Nanobody edits against an AMP-binding enzyme C-terminal domain

The target is an AMP-binding enzyme C-terminal domain-containing protein from Euteleosteomorpha.

Target sequence: MIIRRGENIYPAEIEQFLHTHPKVQEAQVIGVRDERMGEQVCACIRLKEGQDCSREEIRDFCKGQISHFKIPHYVCVCDSYPLTASGRSRRSN

Starting nanobody, numbered sequentially along the chain: QVQLQESGGGLVQAGGSLRLSCAASGSISNILGMGWYRQAPGKEREFVAGIIGRGNINYADSVKGRFTISRDNAKNTVYLQMNSLKPEDTAVYYCAVMVVYDVDEDDGVLYAKDYWGQGTQVTVSS

Co-folded model of the target and the binder:
Amino acid sequence: MIIRRGENIYPAEIEQFLHTHPKVQEAQVIGVRDERMGEQVCACIRLKEGQDCSREEIRDFCKGQISHFKIPHYVCVCDSYPLTASGRSRRSN
Amino acid sequence: QVQLQESGGGLVQAGGSLRLSCAASGSISNILGMGWYRQAPGKEREFVAGIIGRGNINYADSVKGRFTISRDNAKNTVYLQMNSLKPEDTAVYYCAVMVVYDVDEDDGVLYAKDYWGQGTQVTVSS
């Protein structure tokens, strides 16, 4: 659960929606510290092999489909999730 | 930046138990995940267990039902309870922490970075 400006936001709802994006392999939604909101929504996205996707593409995908306050403000595009059973360890920046 | 300190390794008889701990300190902003990998002599490093996001837990098939991962968010610490240990569990166990951080500009794009501990030896005698 993410608390943004006192509102409860449930990551699973947003993750489930983001998994419908044709380029998304896996999505994890977390709260990150934000000076104005307390917490803000961050979508951590693993893309399908060979895909490229910007923050704006993710946000545009959400517009008109989920409530505006649930649309991830922050986006982190990750090549792999090393902390999953199928993931490899990655050490790149 | 981020420093990781593993503890709890050692020598144990087959069928025994150990509990590993890993405390993260330093410039910690937002943790995406914490977990454990291991590397046995002559083998590649392999995933053991991880907690990602706000609580999604994953285990390697070889440890399911025997190992339990947990975390204490207030202490930025992850634990691995290892029960019913087998000689094939012998390895150096590494803590891994993935954080998200800001770029130079506030454009709403965050980046992920891995940090690794130095490892703690677990030896299971037959």
């Amino acid at each position: 659960m993410i608390i943004r400006r006192g509102e409860n936001i449930y990551p699973a709802e947003i993750e489930q929606f983001l998994h419908t994006h044709p380029k998304v392999q896996e999505a994890q939604v977390i709260g990150v510290r934000d000076e104005r909101m307390g917490e803000q929504v961050c979508a951590c996205i693993r893309l399908k092999e060979g895909q490229d996707c910007s923050r704006e593409e993710i946000r545009d995908f959400c517009k008109g489909q989920i409530s505006h306050f649930k649309i991830p403000h922050y986006v982190c595009v990750c090549d792999s999730y090393p902390l999953t059973a199928s993931g490899r360890s990655r050490r790149s920046n | 930046q981020v420093q990781l300190q593993e503890s709890g390794g050692g020598l144990v008889q087959a069928g025994g138990s150990l509990r590993l701990s890993c405390a993260a300190s330093g410039s910690i902003s937002n943790i995406l995940g914490m977990g454990w990998y291991r590397q046995a002599p002559g083998k590649e490093r392999e995933f053991v267990a991880g907690i990602i996001g706000r609580g999604n837990i994953n285990y390697a098939d070889s440890v399911k039902g025997r190992f339990t991962i947990s975390r204490d968010n207030a202490k930025n610490t992850v634990y691995l309870q290892m029960n019913s240990l087998k000689p094939e569990d012998t390895a150096v166990y590494y803590c891994a922490v993935m954080v998200v951080y800001d770029v130079d500009e506030d454009d709403g794009v965050l980046y992920a970075k891995d940090y690794w501990g130095q490892g703690t030896q677990v030896t299971v005698s037959s």

All structures and binding effects here are computational predictions, and none comes from an experiment.

The first mutant is D107M, in the binder's CDR3, where Asp107 only grazes the target's Arg55. Predicted binding under this edit is severely impaired relative to the starting baseline. The mutant has no reliable placement on the target. Losing a negative charge near the arginine may matter, but so faint a contact explains little.

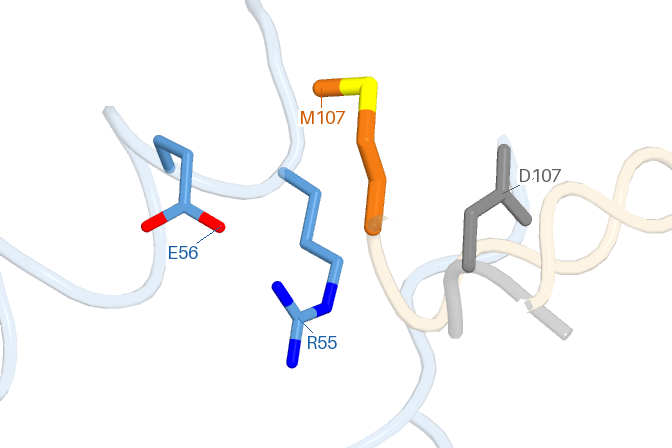
D107M beside target Arg55 and Glu56, with the old side chain gray, the new one orange and target residues blue. Dashes in these pictures mark polar contacts in a single prediction; the description keeps to bonds found in a majority of the models.

V109Y/L110V/A112M/K113Y also alters CDR3. Val109 rests on target Arg55, while Leu110 lies against target Cys42 and Tyr74 and forms a backbone hydrogen bond with Val75. Ala112 brushes the target's Cys76 and Cys78, and Lys113 has no lasting partner. In the prediction, these edits seem to hurt binding badly. No dependable complex forms, perhaps because the altered side chains no longer fit along the target's strand.

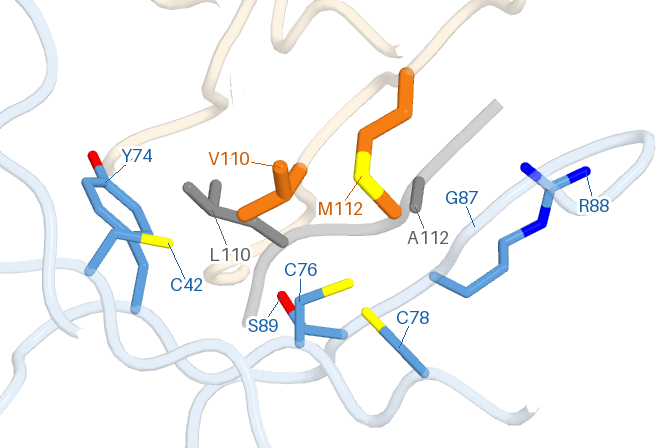
L110V and A112M near target Cys42, Tyr74, Cys76 and Cys78.

G33W/G50Y/D107W/Y111Q changes lightly engaged positions: Gly33 and Gly50 skim target Leu83, Asp107 skims Arg55, and Tyr111 skims Cys76. The computed verdict is much worse binding. The binding mode becomes uncertain. Aromatic rings in place of glycines could crowd the interface or the nanobody's own fold.

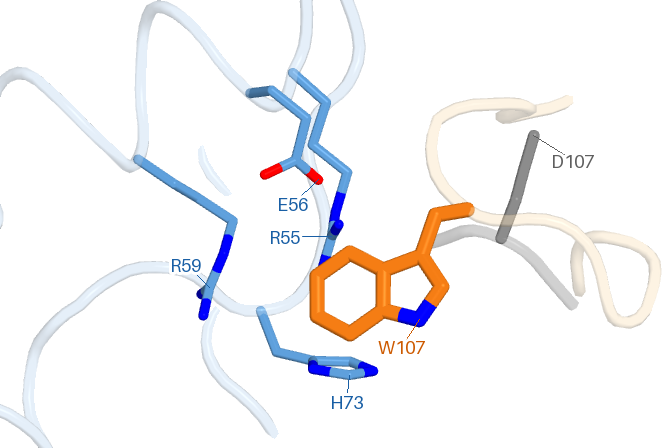
D107W laid onto the baseline pose, near target Arg55, Glu56, Arg59 and His73.

L32H/V100L/D107Y/L110M involves Leu32, which sits on target Ile30 and Cys44, and Val100, which sits on Cys76, along with the Asp107 and Leu110 contacts already described. This mutant is predicted to underperform the baseline by a wide margin. Its position is unresolved. A polar histidine may suit the apolar patch poorly, though no edit is tested separately.

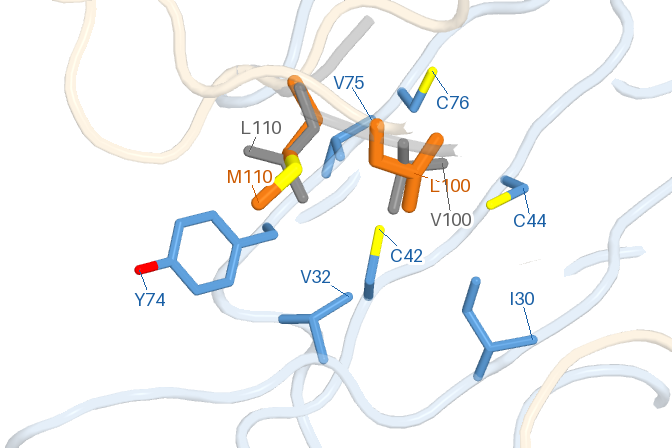
L110M and V100L among target Cys42, Cys44, Tyr74, Val75 and Cys76.

R54V/N56R/D107M pairs CDR2 edits with the earlier methionine. In the baseline, Arg54 leans on target Pro11, Asn56 hydrogen-bonds to Gln28, and Asp107 grazes Arg55. Adding these edits should, by prediction, make binding tighter, and the mutant becomes the baseline.

The nanobody shifts on the target. Val54 forms a backbone hydrogen bond with target Gly31 and nestles against Gly31, Val32, Arg33 and Glu39. Arg56 makes a salt bridge with target Glu15, lies along Gln28 and hydrogen-bonds to the Val29 backbone. Met107 meets target Cys53 and Ser54 and bonds backbone to backbone with Arg55. The binder's Asn30 lets go of Val32 and Arg33, while its Asn58 gains hydrogen bonds to Gln28 and the Leu83 backbone. Since D107M fares badly alone, the CDR2 edits probably establish a pose that accommodates it.

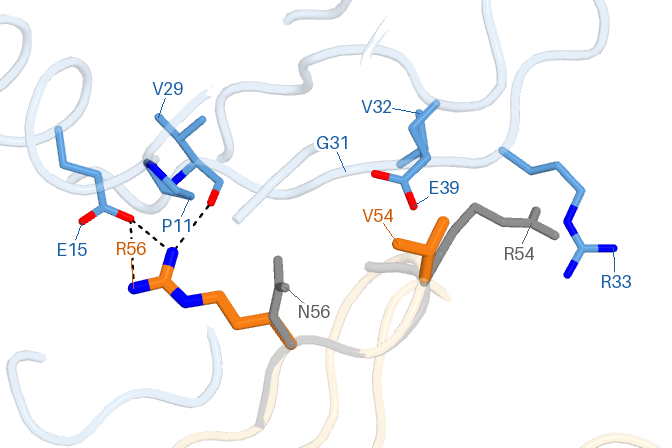
R54V and N56R, with the old binder laid onto the new pose, near target Glu15, Val29, Gly31, Val32, Arg33 and Glu39.

L110K replaces a leucine that now rests on target Cys76, its backbone hydrogen-bonded to Val75 and Val77. With this edit, the binder is expected to bind far less tightly. Lys110 keeps those contacts and also reaches target Tyr74, so lost contacts are not the explanation. The likely cost is a charge on a largely apolar surface that offers no salt bridge.

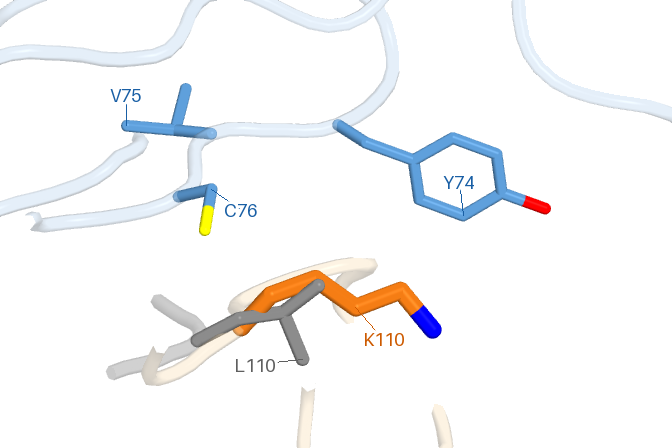
L110K against target Tyr74, Val75 and Cys76.

In I51V/R56K/Y101R/Y111D, the old Arg56 holds target Glu15, Gln28 and Val29, Tyr111 lies on Val77, and Ile51 and Tyr101 lightly touch Leu83 and Asp79, respectively. Modelled binding is strongly impaired, with no trustworthy arrangement of the two proteins. Lysine keeps the charge at 56 but may lack arginine's reach and hydrogen-bonding capacity; the other edits could matter as much.

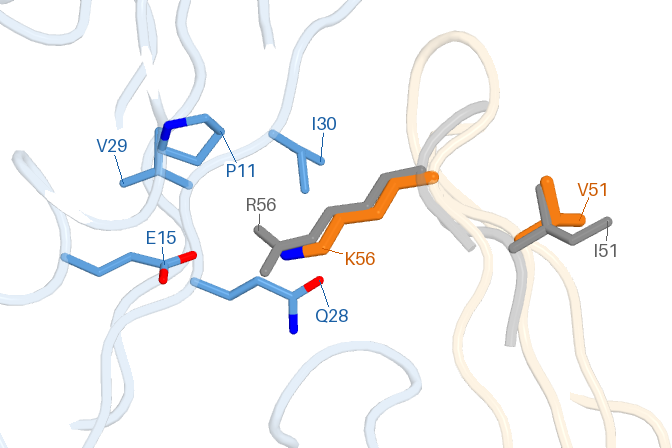
R56K and I51V near target Glu15, Gln28, Val29 and Ile30.

V54S/R56K/N58Q/L110Y changes Val54 at target Gly31, Arg56 at Glu15, Asn58 at Gln28, Leu83 and Thr84, and Leu110 on the Val75 to Val77 strand. The set seems, computationally, to hurt binding greatly. The mutant finds no clear seat, plausibly because several anchors change shape together.

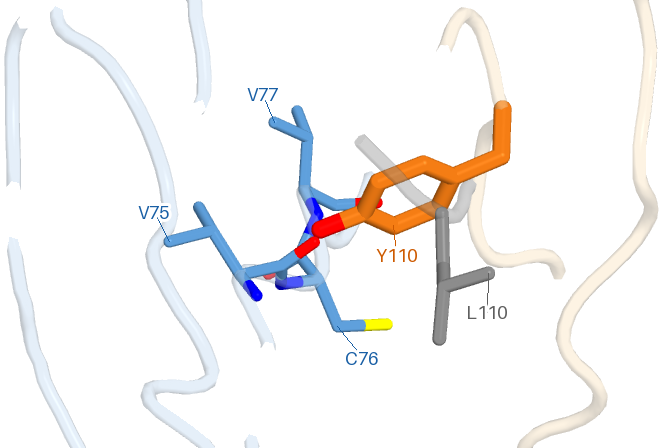
L110Y laid onto the baseline pose, beside target Val75, Cys76 and Val77.

V54F/G108H/Y111H replaces Val54, tucked against target Gly31 to Arg33, Gly108, which brushes Arg55 and Val75, and Tyr111, on Val77. The predicted verdict is a steep decline in binding. No convincing complex emerges. Phenylalanine may be too large for the valine's site, although the histidines confound that reading.

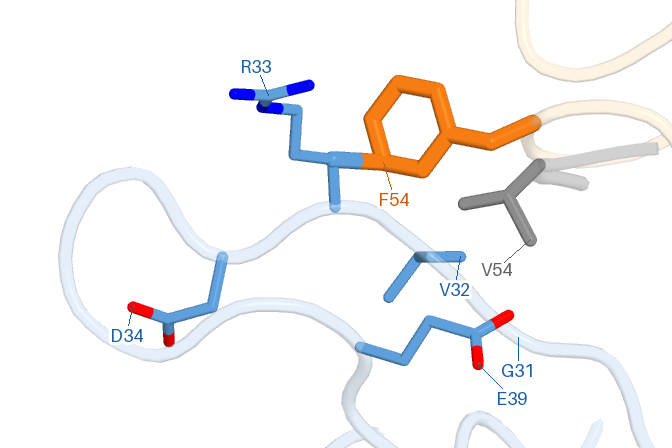
V54F near target Gly31, Val32, Arg33, Asp34 and Glu39.

V54D/M107L/V109F edits the same valine, along with Met107, on target Cys53 to Arg55, and Val109, which contacts Ser54, Arg55, Val75 and Val77. The mutant falls far short of the baseline in predicted binding. Its orientation is undetermined. Aspartate could be repelled by target Glu39, and phenylalanine could overfill the space at 109.

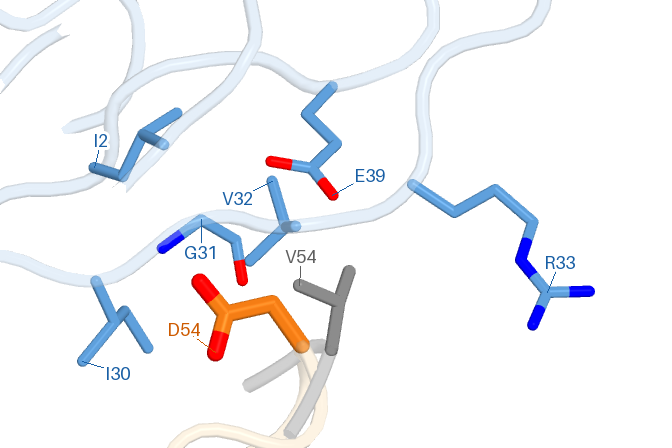
V54D laid onto the baseline pose, near target Gly31, Val32, Arg33 and Glu39.

Y101L changes a CDR3 tyrosine that is only marginally in contact with target Asp79. The calculation says this edit should make binding much weaker. Leu101 has no persistent target partner, and the binder's Arg56 even gains a hydrogen bond to Gln28. The contacts do not account for the loss; the tyrosine may support the loop's shape.

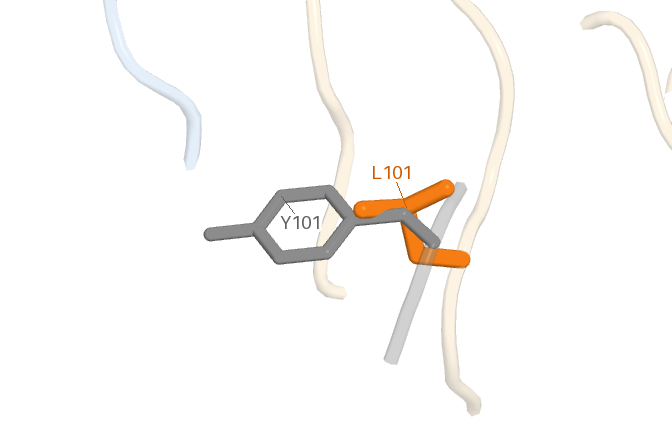
Y101L with the old binder laid onto the new pose, and no target residue close enough to draw.

In G53A/N58K/M107D, the old Gly53 skims target Ile30 and Gly31, Asn58 bonds to Gln28 and Leu83, and Met107 covers Cys53 and Ser54. The binder is expected to hold much less tightly, and it cannot be placed with confidence. Losing the asparagine's hydrogen bonds is one possible cause, so this is no clean test of restoring Asp107.

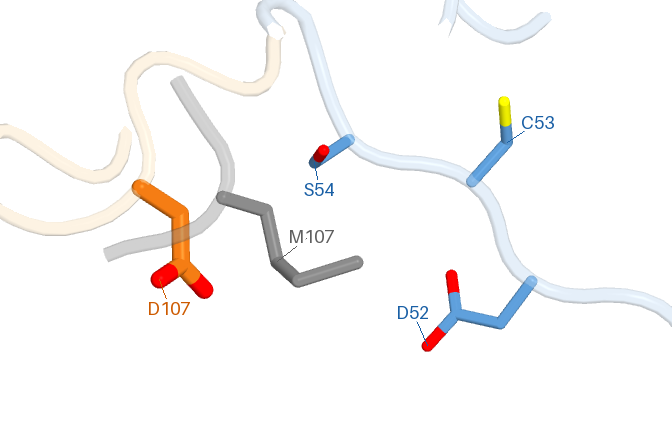
M107D laid onto the baseline pose, near target Asp52, Cys53 and Ser54.

M34K/V54L/R56S/K113R combines edits to Val54 and Arg56, at the target's Gly31 and Glu15, with edits to Met34, which brushes Leu83, and Lys113, which leans on Asp79. Predicted binding is heavily impaired. Leu54 retains only target Arg33, Ser56 and Lys34 make no stable contact, and Arg113 stays on Asp79. The binder's Asn58 loses its hydrogen bonds, and its Phe47 leaves Leu83. The unravelling of the CDR2 network probably explains the result.

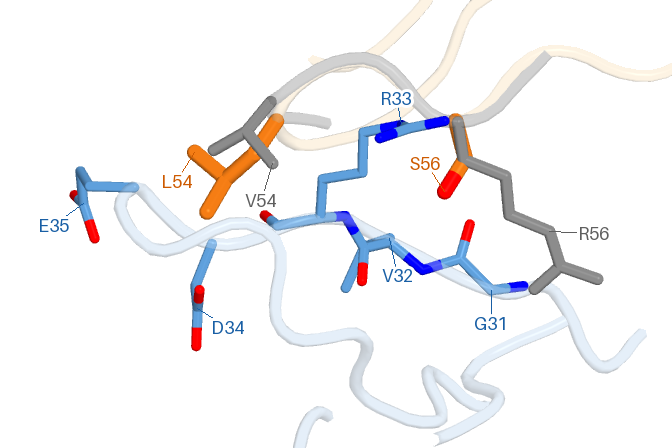
V54L and R56S, with the old binder laid onto the new pose, near target Gly31, Val32, Arg33 and Asp34.

G55D/E105D/G108D/D114N starts from Gly55 and Glu105, which have no regular target partners, Gly108, which grazes target Arg55 and Val75, and Asp114, which hydrogen-bonds to Ser80. In the model these edits seem to help binding, and all are carried into the baseline.

Asp108 forms a salt bridge with target Arg55, and Asn114 bonds to the Tyr81 backbone. The binder's framework Tyr37 gains hydrogen bonds to the backbones of target Tyr81 and Leu83. Asp105 remains unengaged, while the binder's Asp55 sits near the like charge of target Glu39. The new polar pairings may outweigh that repulsion, but no single edit can be credited.

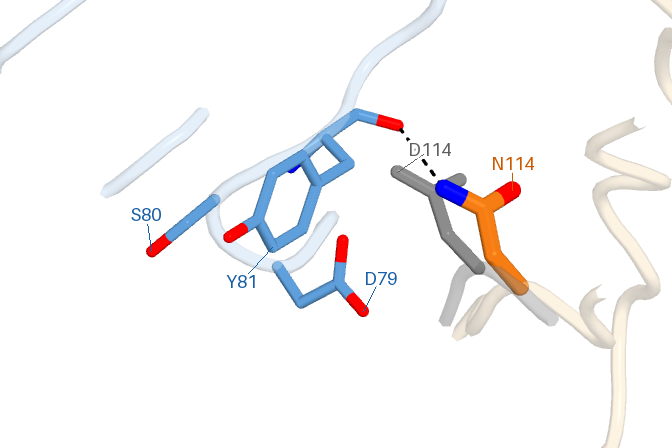
D114N beside target Asp79, Ser80 and Tyr81.

I52H/L110G/Y111F/A112I alters Ile52, on target Gln28 and Ile30, and the CDR3 stretch along the target's strand. There Leu110 covers Tyr74 and Cys76, Tyr111 covers Val77, and the backbones of Leu110 and Ala112 hydrogen-bond to the strand. The computed verdict is substantially worse binding, without a credible pose. Glycine removes the leucine's packing and may loosen the backbone pairing.

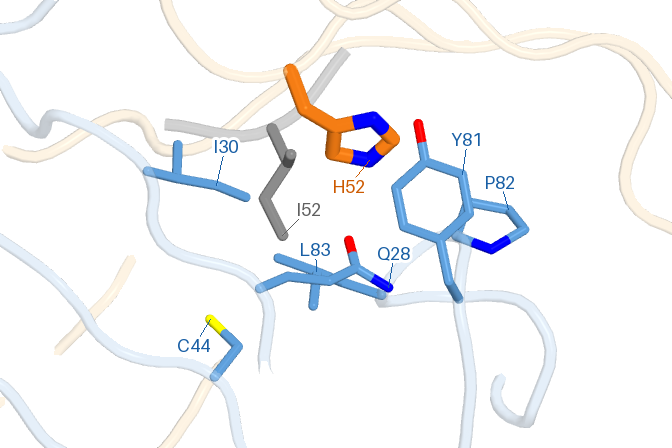
I52H near target Gln28, Ile30, Tyr81 and Leu83.

G50V/I51R/I52Q/N58S concentrates on CDR2. Gly50 and Ile51 skim target Leu83, Ile52 rests on Gln28 and Ile30, and Asn58 bonds to Gln28 and Leu83 while touching Thr84. This mutant is predicted to trail the baseline by a long way. The pose moves: Gln52 meets target Ile30 and Tyr81, Ser58 keeps only Thr84, and Val50 and Arg51 make no lasting contact. Binder Tyr37 leaves Tyr81, and Phe47 leaves Ala85. Serine may be too short for the asparagine's bonds, and the displacement appears to cost framework packing too.

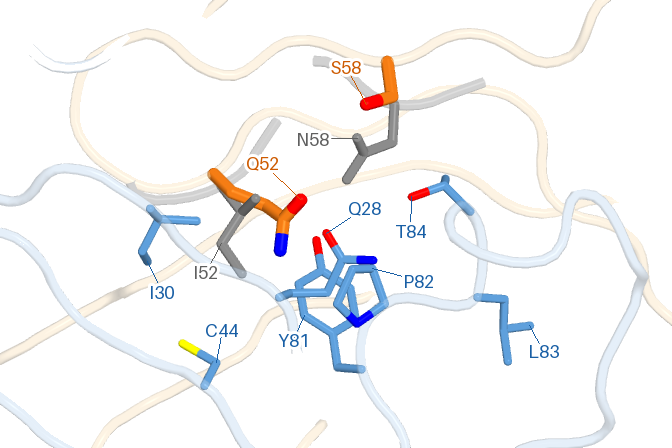
I52Q and N58S near target Gln28, Ile30, Tyr81, Leu83 and Thr84.

Y111R replaces the tyrosine lying on target Val77. This edit should strengthen predicted binding, and it is kept. Arg111 trades the packing for a salt bridge with target Asp52, the likely source of the gain. Glutamine, aspartate, histidine and phenylalanine offer no comparable positive charge here, though each appeared only alongside other edits.

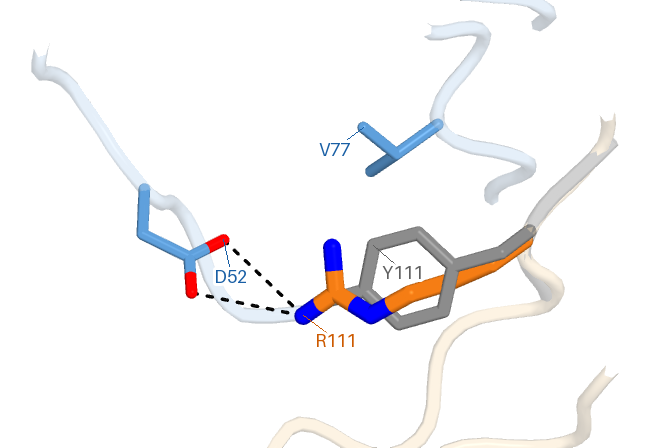
Y111R beside target Asp52 and Val77.

The best design overall carries R54V/G55D/N56R/E105D/D107M/G108D/Y111R/D114N. It is predicted to bind far better than the starting nanobody, with a confidently modelled interface.

Final sequence: QVQLQESGGGLVQAGGSLRLSCAASGSISNILGMGWYRQAPGKEREFVAGIIGVDRINYADSVKGRFTISRDNAKNTVYLQMNSLKPEDTAVYYCAVMVVYDVDDDMDVLRAKNYWGQGTQVTVSS

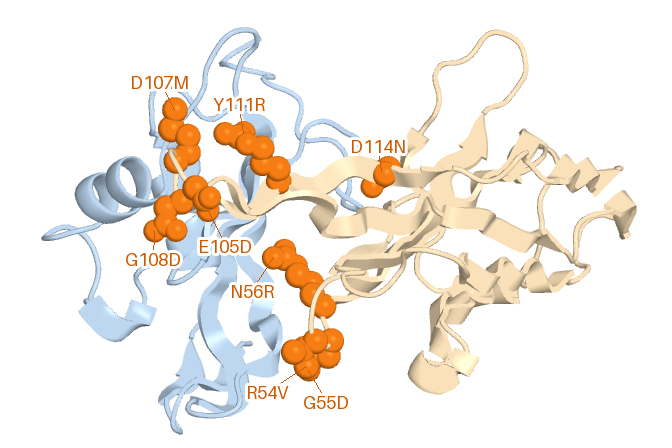
The final complex, with the target pale blue, the binder pale orange and changed side chains as orange spheres.

The predictions favor a binder that engages the target's strands with both CDR2 and CDR3. In CDR2, they favor a compact apolar Val54 at target Gly31 to Arg33, Ile52 on Ile30, a long cationic Arg56 reaching Glu15, and Asn58 bonding to Gln28 and Leu83. In CDR3, they favor backbone pairing through Met107, Leu110 and Ala112, with apolar Val109 and Leu110 along target Tyr74 to Val77. Complementary charges flank that stretch: Asp108 for target Arg55, and Arg111 for target Asp52. The binder's Tyr37, Phe47, Met98, Asn114 and Trp116 cover the target's Tyr81 to Ala85 loop.

Single edits argue against lysine at binder position 110, leucine at 101, and methionine at 107 without the accompanying CDR2 changes. Combined edits suggest, less firmly, avoiding bulkier or polar replacements for Val54, shorter residues at 56, and large side chains at Gly33, Gly50 and Val109.